# Substitutions in a minibinder against a DUF4442 domain-containing protein

Target, from a Flavobacteriales DUF4442 domain-containing protein: MLNQLFYRSLEAAKQGKVFWLNAVFKRILPFNAPHGIRVLSFNDNEVRVTLPDRRVNRNHLKGTHACAIATACEFCSGLAVLAQFDMKDYRLIMNRLEVDYLRRPSKGACVAKADISPNLREEVQELVDESADGAARFVMPSMLLDASGKEVARATVHWQVKPWTKVKYKPTT

Starting binder, 72 residues: QELSVEELIEESERQAKEQYEEALEKAKKKGNPIAIAFAEYAYAYAVGNDEYPDKFDISEEEFEEVLELFLQ

Co-folded model of the target and the binder:
């Protein structure tokens, strides 16, 4: 039931109605919620996620905490991938997160973005089919823009997507 | 034309208010106090109201029922 409701909220988000998708994520991602990390827009081409300028997101120098940046970027990247596959059928795991901190964000909220290639689902499926263990291994990059629109961070997020049928049991023969 | 960071956030909050008002009206017509509270909880999050309590304890069944009501 929850899996179906999640995907119905994704479909509503593609129509510009991200409200319920954010309500689902607030409940199922308690790590993100206190930081105010939420979806601003989501469609077939891109994901936009905010990282608000809150006290909980500041470091001891009153700048934006590096791990808050990393979380927003990782979430943005993961949603772009997750939207391509049914979690009932595929396991999604992050095995590496790399973030380049390019400049200090200006005052105000930041926005993470990821671009979704129209070929993403097909490319991942090809990687599954070509791999010996059935796991697609790939990068879904994201970036963070500050309030002035400047790129302040760049994330290289390494994902593994694997059919559950390949995770639980090897084929016999 | 691509929206600025500020414009993206403002548009998201405008849309959240519309969806909240629709949800609240539906929940009140049903007389469902859990759905009313959930709509308010979701709205606080959607507009970045960090003074609203972060926790809202309902069962998994109650969460699914409320979400089903709103996503019909």
């Amino acid at each position: 039931m929850l899996n179906q409701l999640f995907y119905r909220s994704l479909e509503a988000a593609k129509q510009g109605k991200v409200f319920w998708l954010n309500a689902v994520f607030k409940r199922i991602l308690p790590f993100n919620a206190p930081h105010g990390i939420r979806v601003l827009s989501f469609n077939d081409n891109e994901v936009r996620v905010t990282l608000p300028d809150r006290r909980v997101n500041r470091n001891h120098l009153k700048g934006t905490h590096a791990c808050a940046i990393a979380t927003a970027c990782e979430f943005c990247s993961g949603l772009a991938v997750l939207a391509q596959f049914d979690m009932k059928d595929y396991r999604l795991i992050m095995n590496r997160l790399e973030v380049d901190y390019l400049r200090r964000p200006s005052k105000g909220a930041c926005v993470a973005k990821a671009d979704i290639s129209p070929n993403l689902r097909e490319e991942v499926q090809e990687l599954v089919d070509e791999s010996a263990d059935g796991a697609a291994r790939f990068v879904m990059p994201s970036m963070l823009l500050d309030a002035s629109g400047k790129e302040v961070a760049r994330a290289t997020v390494h994902w593994q997507v694997k059919p559950w049928t390949k995770v639980k049991y090897k084929p016999t023969t | 034309q691509e929206l600025s960071v500020e414009e993206l956030i403002e548009e998201s909050e405008r849309q959240a208010k519309e969806q909240y008002e629709e949800a609240l009206e539906k929940a009140k017509k049903k007389g469902n106090p859990i759905a009313i509270a959930f709509a308010e909880y979701a709205y606080a999050y959607a507009v970045g109201n960090d003074e609203y309590p972060d926790k809202f304890d309902i069962s998994e069944e109650e969460f699914e029922e409320v979400l089903e009501l709103f996503l019909q």

The site includes a hydrophobic helical surface bearing target Phe19, Trp20, Ala23 and Val24, which all three binder helices approach. Helix 1 also reaches the target's strands at Leu40 and Val111, and helix 3 meets target Leu2 and Leu5. Target Arg8, Lys26, Arg27, Arg48, Arg54 and Lys113 pair with acidic binder side chains.

All structures and outcomes here are computed predictions, not measurements, and real binding may differ. Each variant is built on and compared with the reference, the best design so far, initially the starting binder. Substitutions are always in the binder, and target residues are identified as such.

## Gly48 to Trp, Leu67 to Phe and Glu68 to Met

Predicted engagement of the target by this variant wanes sharply. Trp48 lies against target Pro34, His35, Gly36 and Arg54, but the glycine's backbone hydrogen bond to that arginine is gone. Phe67 adds target Ser9, while salt bridges from positions 68 and 54 to target Arg8 and Lys26 disappear. The extra packing apparently cannot repay the lost polar interactions.

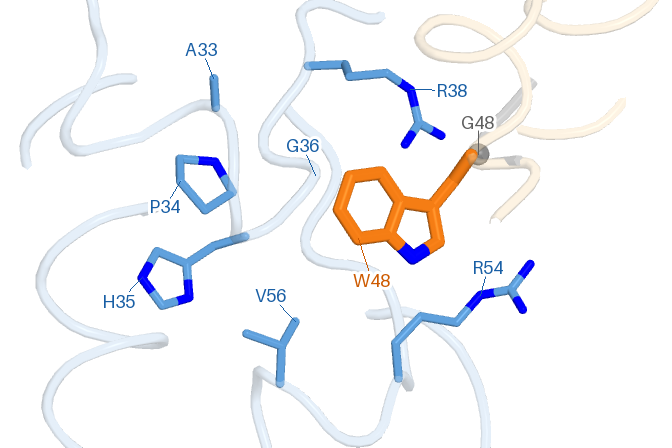
Gly48 to Trp near target Pro34, His35 and Arg54, with the old side chain gray, the new one orange and target residues blue. These views use one predicted model apiece and draw its polar contacts as dashes; the description keeps to bonds found in a majority of the models.

## Phe38 to Ile, Tyr45 to Arg and Asp54 to Ser

With these substitutions included, the binder is expected to underperform the reference. In helix 2, Tyr45 spans target Asn22, Lys26, Ala33, Gly36 and Arg38. Arginine keeps its hydrogen bond to the target Ile37 backbone but rests only on the lysine, suggesting that a flexible cation suits this basic patch poorly. Ile38 gives up target Ala23, and Ser54 cannot form the salt bridge to target Lys26.

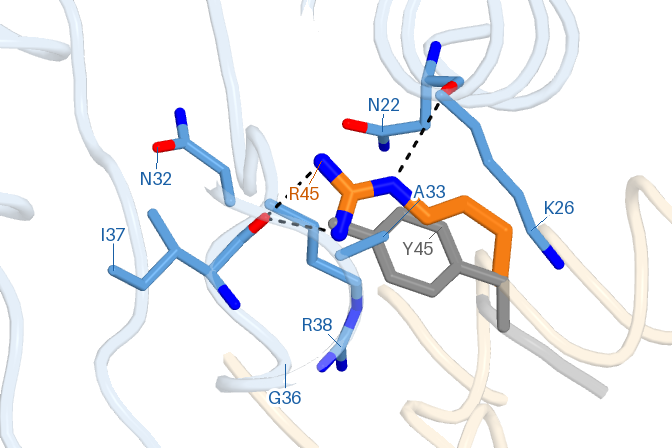
Tyr45 to Arg among target Asn22, Lys26, Ile37 and Arg38.

## Val5 to Leu, Asp50 to Glu, Phe63 to Leu and Glu68 to Asp

Judged against the reference, this variant's modelled hold on the target is looser. Both exchanged acids keep their salt bridges, although Asp68 leaves target Leu5. Binder Leu5 trades target Ala147 for Leu145. In helix 3, Leu63 retains target Leu2 but no longer reaches Val24 or Arg27, so losing the broad aromatic ring is a plausible cost.

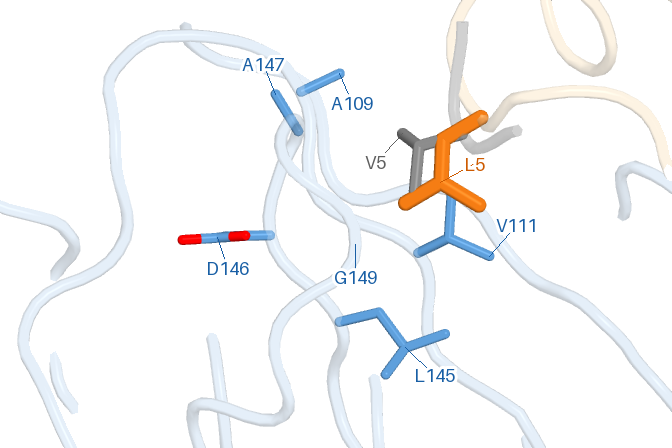
Val5 to Leu beside target Val111, Leu145 and Ala147.

## Glu2 to Asp, Tyr45 to Phe, Ile58 to Phe and Leu67 to Phe

Applied to the reference, this combination disfavors predicted binding. Asp2, one methylene shorter than glutamate, loses the salt bridges to target Arg48 and Lys113. Phe45 keeps most of the tyrosine's packing but lacks its hydrogen bond to target Ile37. The rings at 58 and 67 find no new partners, and binder Glu60 separates from target Arg27.

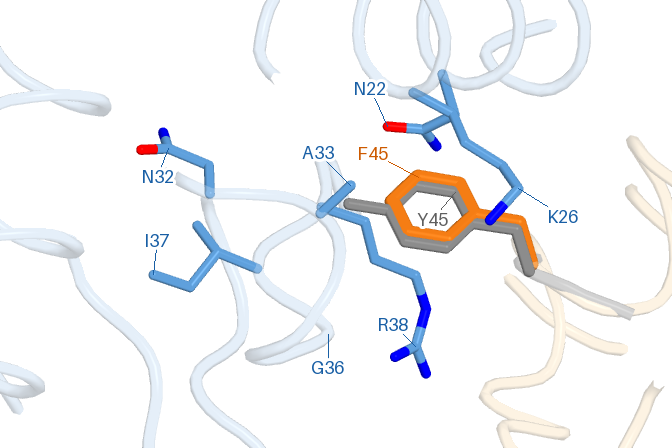
Tyr45 to Phe with target Lys26, Ala33 and Ile37.

## Ile9 to Leu, Ala16 to Arg and Tyr43 to Val

The computed consequence of these substitutions is greatly weakened binding. Ala16 and Tyr43 both rest on target Phe19, and neither replacement does. Arg16 also brings positive charge close to target Arg38. Leu9 still meets target Leu40, so uncovering the phenylalanine and adding repulsion seem the likelier causes.

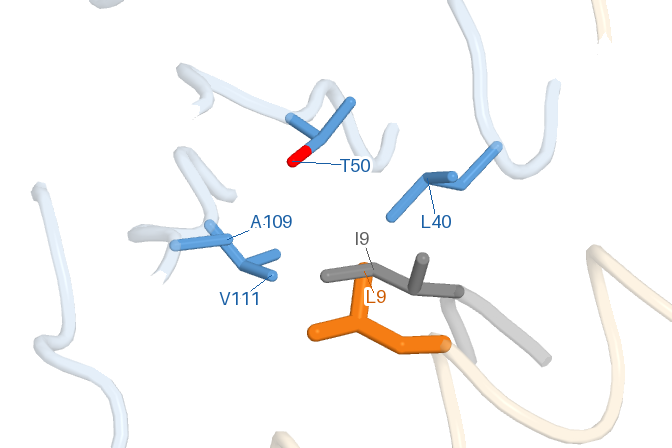
Ile9 to Leu near target Leu40, Thr50 and Val111.

## Glu2 to Lys, Tyr43 to Glu, Tyr45 to Asn and Glu68 to Phe

Engagement of the target by this variant is predicted to decline. Lys2 replaces salt bridges with a like charge beside target Arg48, and Phe68 cannot pair with target Arg8. Asn45 hydrogen-bonds to the target Asn22 backbone but covers less of the site than tyrosine. Glu43 stays against target Phe19, although a carboxylate is probably a poorer partner for that ring.

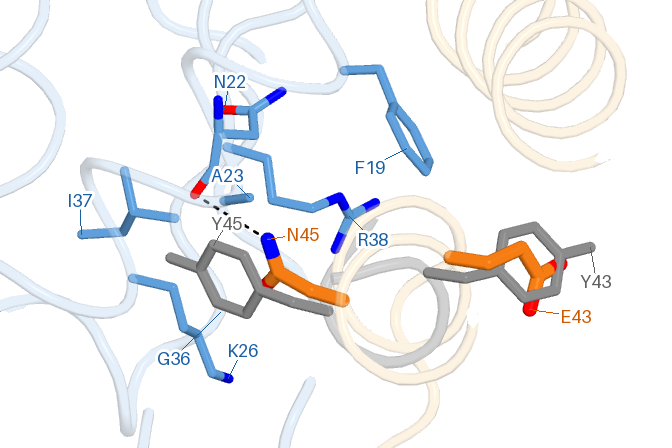
Tyr45 to Asn and Tyr43 to Glu beside target Phe19, Asn22 and Lys26.

## Tyr41 to Gln, Tyr45 to Phe and Glu60 to Asp

As long as it carries this set, the binder is expected to outbind the reference. Gln41 only grazes target Lys26, where the tyrosine lay, and Asp60 preserves the salt bridge to target Arg27. Phe45 remains on target Asn22, Lys26, Ala33 and Arg38 without the hydrogen bond to Ile37, suggesting that the ring matters more than the hydroxyl. The contacts do not explain the gain. This variant becomes the reference.

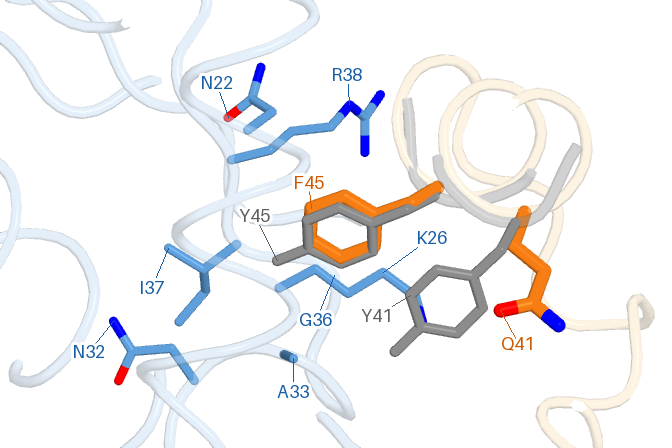
Tyr45 to Phe and Tyr41 to Gln near target Asn22, Lys26 and Arg38.

## Val5 to Pro, Gln19 to Ile and Phe70 to Tyr

Compared with the reference, this variant has a firmer predicted hold. Pro5 lies at the start of helix 1, where proline is generally tolerated, and touches target Val111, Leu145 and Gly149 while leaving Ala147. Binder Ile19 keeps target Lys17 and Phe19 and adds Trp20, against which Tyr70 also stays. Binder Ile9 gains target Thr50. Broader nonpolar packing may account for the improvement, and all three substitutions are carried forward.

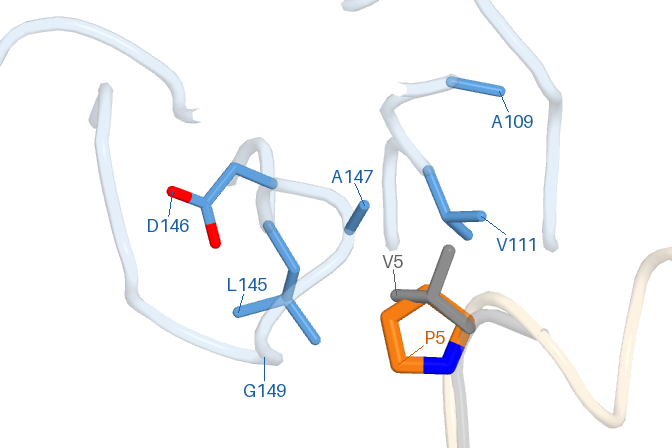
Val5 to Pro beside target Val111, Leu145 and Gly149.

## Tyr20 to His, Tyr43 to Val, Glu68 to Gln and Leu71 to Gln

Introduced into the reference, these substitutions strongly disfavor modelled binding. The binder cannot be placed reliably on the target, so its new contacts are unknown. In the reference, both tyrosines cover target Phe19, Glu68 pairs with target Arg8, and Leu71 meets target Leu5, Arg8 and Trp20. Disturbing both regions together may leave too little to anchor the complex.

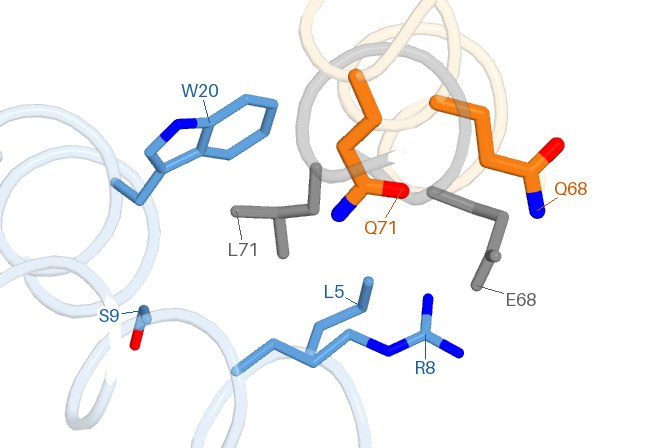
Leu71 to Gln and Glu68 to Gln with target Leu5, Arg8 and Trp20.

## Pro5 to Glu, Leu8 to Met and Phe63 to Ile

The expected consequence of this set is weakened binding. Glu5 loses target Gly149 and puts a charge beside nonpolar side chains, while Met8 meets target Arg48 as leucine does. Ile63 retains target Arg27 but releases Leu2 and Val24, and binder Leu67 leaves target Trp20. Like leucine earlier, isoleucine seems too small for position 63.

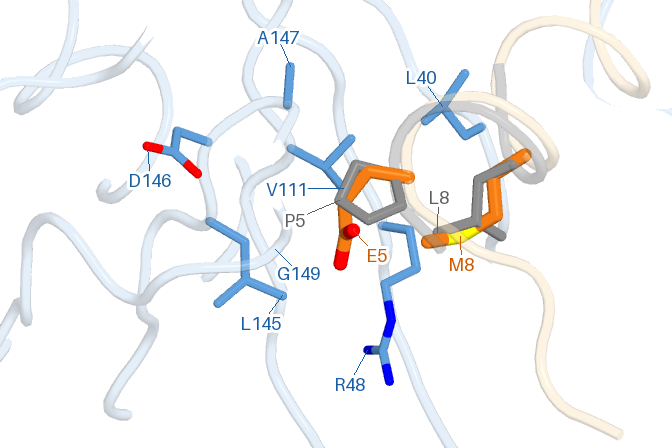
Pro5 to Glu and Leu8 to Met near target Arg48, Val111 and Leu145.

## Tyr20 to Trp, Glu68 to Gln and Tyr70 to Asp

Computed engagement of the target by this variant falls steeply. Despite its size, the new tryptophan makes only marginal contact with target Phe19. Neutral Gln68 keeps target Leu5 but forfeits the salt bridge to Arg8. Asp70 remains beside target Trp20, where replacing a ring with a carboxylate probably carries a desolvation cost.

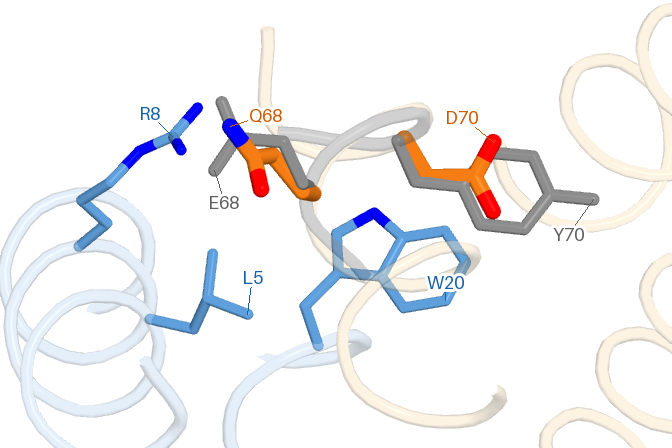
Glu68 to Gln and Tyr70 to Asp beside target Leu5, Arg8 and Trp20.

## Glu2 to Asp, Tyr43 to Ala, Asp60 to Trp and Tyr70 to Met

With this combination, the binder is predicted to fall far short of the reference. Asp2 again fails to reach target Arg48 and Lys113, and Trp60 exchanges a salt bridge for packing against target Arg27 and Ile28. Ala43 and Met70 still touch target Phe19 and Trp20, respectively, but binder Tyr20 leaves the phenylalanine. Lost charge pairs and thinner aromatic cover may both contribute.

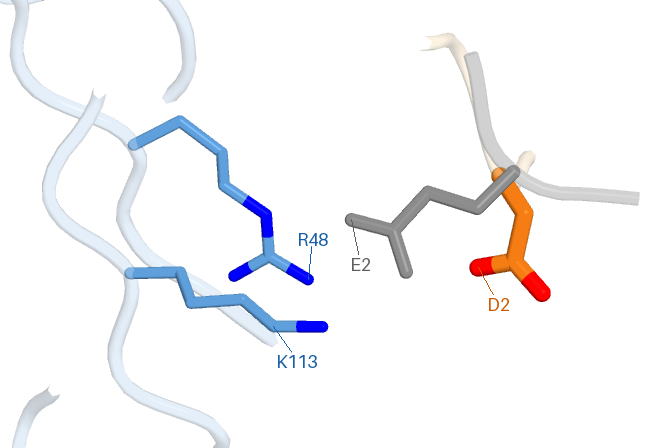
Glu2 to Asp with target Arg48 and Lys113.

## Ile9 to Val, Ala39 to Glu and Asn49 to Val

Relative to the reference, this variant's predicted hold is looser. The shorter Val9 keeps target Leu40 but loses Thr50 and Val111. Glu39 reaches target Trp20, though its charge may be unwelcome on that hydrophobic surface. Position 49 hardly contacts target Arg54 in either form, and neighboring Asp50 stops packing against that arginine.

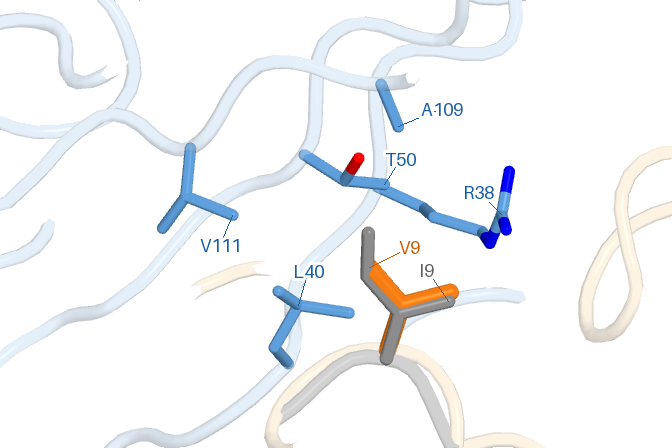
Ile9 to Val near target Leu40, Thr50 and Val111.

## Ala39 to Leu, Phe56 to Ile, Glu64 to Ile and Leu69 to Phe

Applied to the reference, this set favors predicted binding. Whereas Ala39 scarcely reaches target Phe19, leucine lies against both Phe19 and Trp20, plausibly filling a hydrophobic gap. Ile64 keeps target Leu5 but drops Met1 and Leu2, and positions 56 and 69 have no stable target contact before or after. Elsewhere, binder Tyr52 gains target Pro34 and binder Phe63 gains target Ala23, while a salt bridge to target Lys113 and a hydrogen bond to target Arg54 lapse. No substitution can be credited alone, and all four enter the reference.

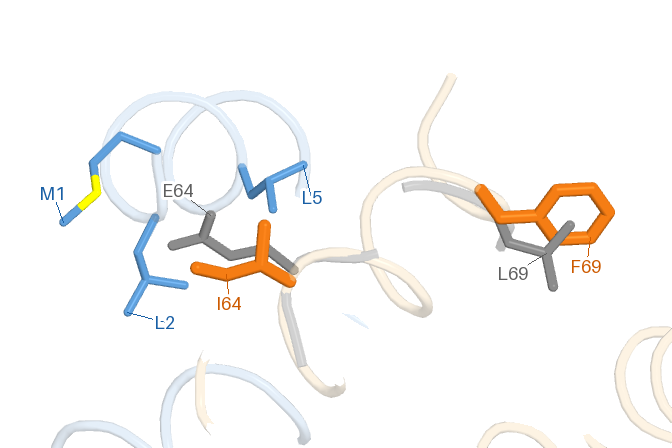
Glu64 to Ile and Leu69 to Phe with target Met1, Leu2 and Leu5.

## Glu6 to Leu, Tyr52 to Leu and Leu71 to Glu

The modelled consequence of these substitutions is weaker binding. Glu71 keeps the leucine's partners and adds a salt bridge to target Arg8 and hydrogen bonds to target Ser9. However, Leu6 finds no partner, Leu52 abandons target Pro34, and binder Phe38 and Leu39 lose target Ala23 and Phe19, respectively. The new polar bonds, which compete with water, apparently do not offset the lost packing.

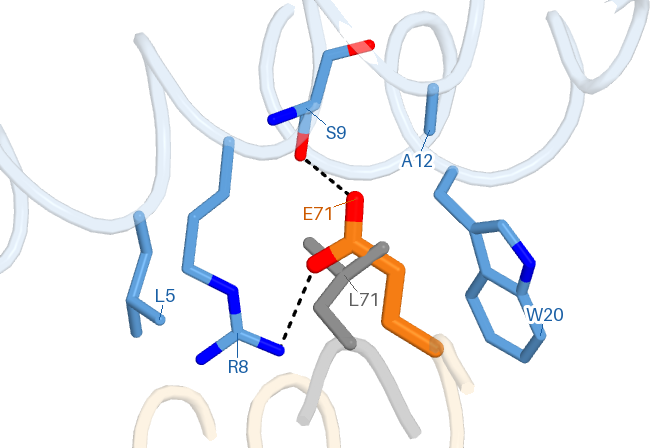
Leu71 to Glu beside target Arg8, Ser9 and Trp20.

## Asp60 to Gly, Leu67 to Ile and Leu71 to Arg

Engagement of the target by this variant is expected to wane. Gly60 removes the salt bridge to target Arg27, and Ile67 loses target Val24. Arg71 sets a like charge beside target Arg8, although binder Glu68 regains its pairing there. Binder Phe38 also leaves target Trp20 and Ala23, suggesting that changes in helix 3 affect the seating of helix 2.

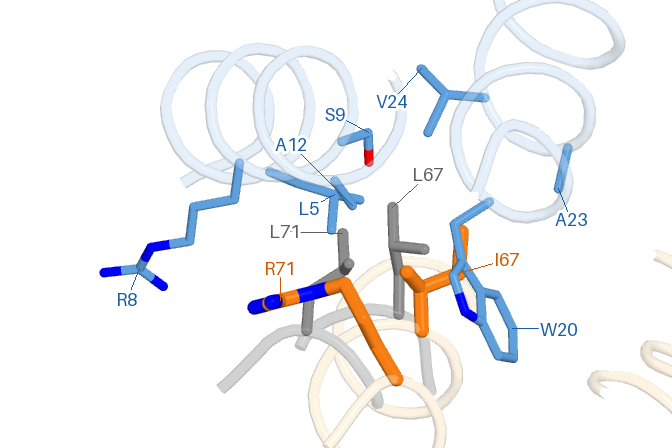
Leu71 to Arg and Leu67 to Ile near target Arg8, Trp20 and Val24.

## Pro5 to Asn, Ala23 to Trp and Tyr52 to Val

Carrying these substitutions, the binder is predicted to trail the reference. Asn5 hydrogen-bonds to the backbone of target Leu145 and Asp146, but packing along helix 1 thins, with binder Ile9 leaving target Val111 and binder Ser12 leaving target Leu40. Trp23 meets only target Trp20, as alanine does. Val52, like leucine before it, misses target Pro34, which may call for an aromatic partner.

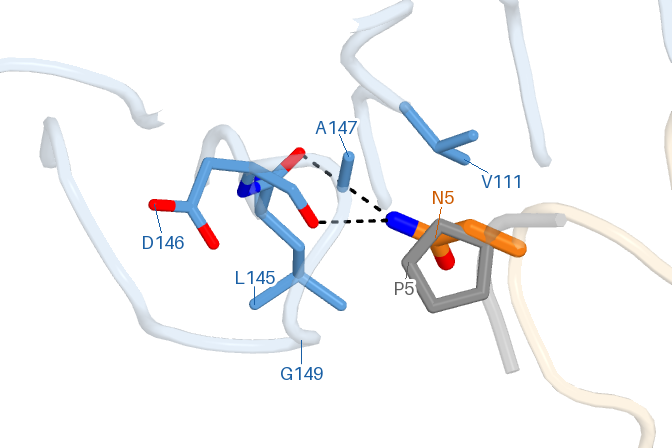
Pro5 to Asn beside target Val111, Leu145 and Asp146.

## Ile9 to Pro, Ile19 to Thr and Leu67 to Tyr

Judged against the reference, this variant's computed hold is looser. Pro9 retains only target Leu40 and, lying deeper in helix 1 than Pro5, may distort it. Thr19 loses target Lys17 and Trp20. Tyr67 gains a hydrogen bond to target Ser9 but gives up Val24. Binder Ala23 and Phe38 both withdraw from target Trp20, further uncovering it.

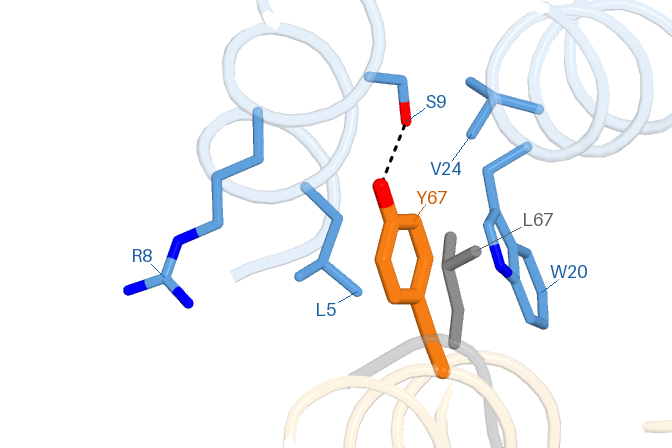
Leu67 to Tyr among target Leu5, Ser9, Trp20 and Val24.

## The final design and what the predictions favor

The best design overall has this sequence: QELSPEELIEESERQAKEIYEEALEKAKKKGNPIAIAFLEQAYAFAVGNDEYPDKIDISDEEFIEVLEFYLQ

It combines Tyr41 to Gln, Tyr45 to Phe and Glu60 to Asp; Val5 to Pro, Gln19 to Ile and Phe70 to Tyr; and Ala39 to Leu, Phe56 to Ile, Glu64 to Ile and Leu69 to Phe. Its predicted binding is far better than that of the starting binder, and its interface is modelled with confidence.

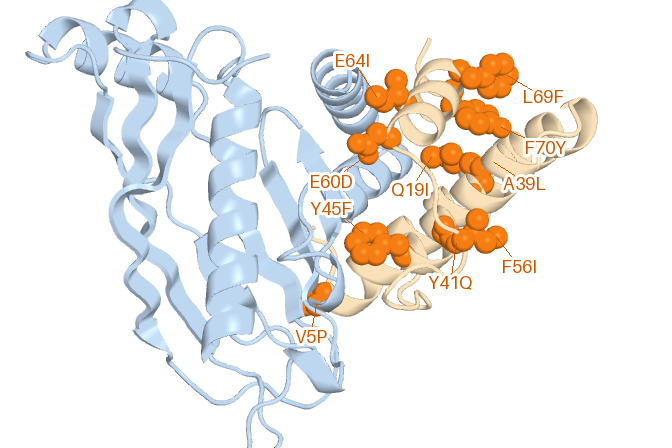
The final complex, with the target pale blue, the binder pale orange and side chains that differ from the start as orange spheres.

Because substitutions come in groups, preferences at single positions are inferences. The predictions chiefly favor enclosing target Phe19 and Trp20, using aliphatic side chains at binder positions 19, 39, 67 and 71 and aromatic rings at 20, 38, 43 and 70. Binder Phe45 and Phe63 each span a broad patch that their nonaromatic replacements cover only partly, and binder Tyr52 reaches target Pro34. Against the target's strands, proline at binder position 5 and isoleucine at 9 are favored.

Around this core, the predictions favor acids facing the target's basic residues: glutamate at binder position 2, where aspartate seems too short, and carboxylates at 50, 54, 60 and 68. They disfavor positive charge near target Arg8, Arg38 and Arg48, carboxylates against the target's two central aromatic rings, proline deep in helix 1, and hydrogen bonds gained at the expense of hydrophobic packing.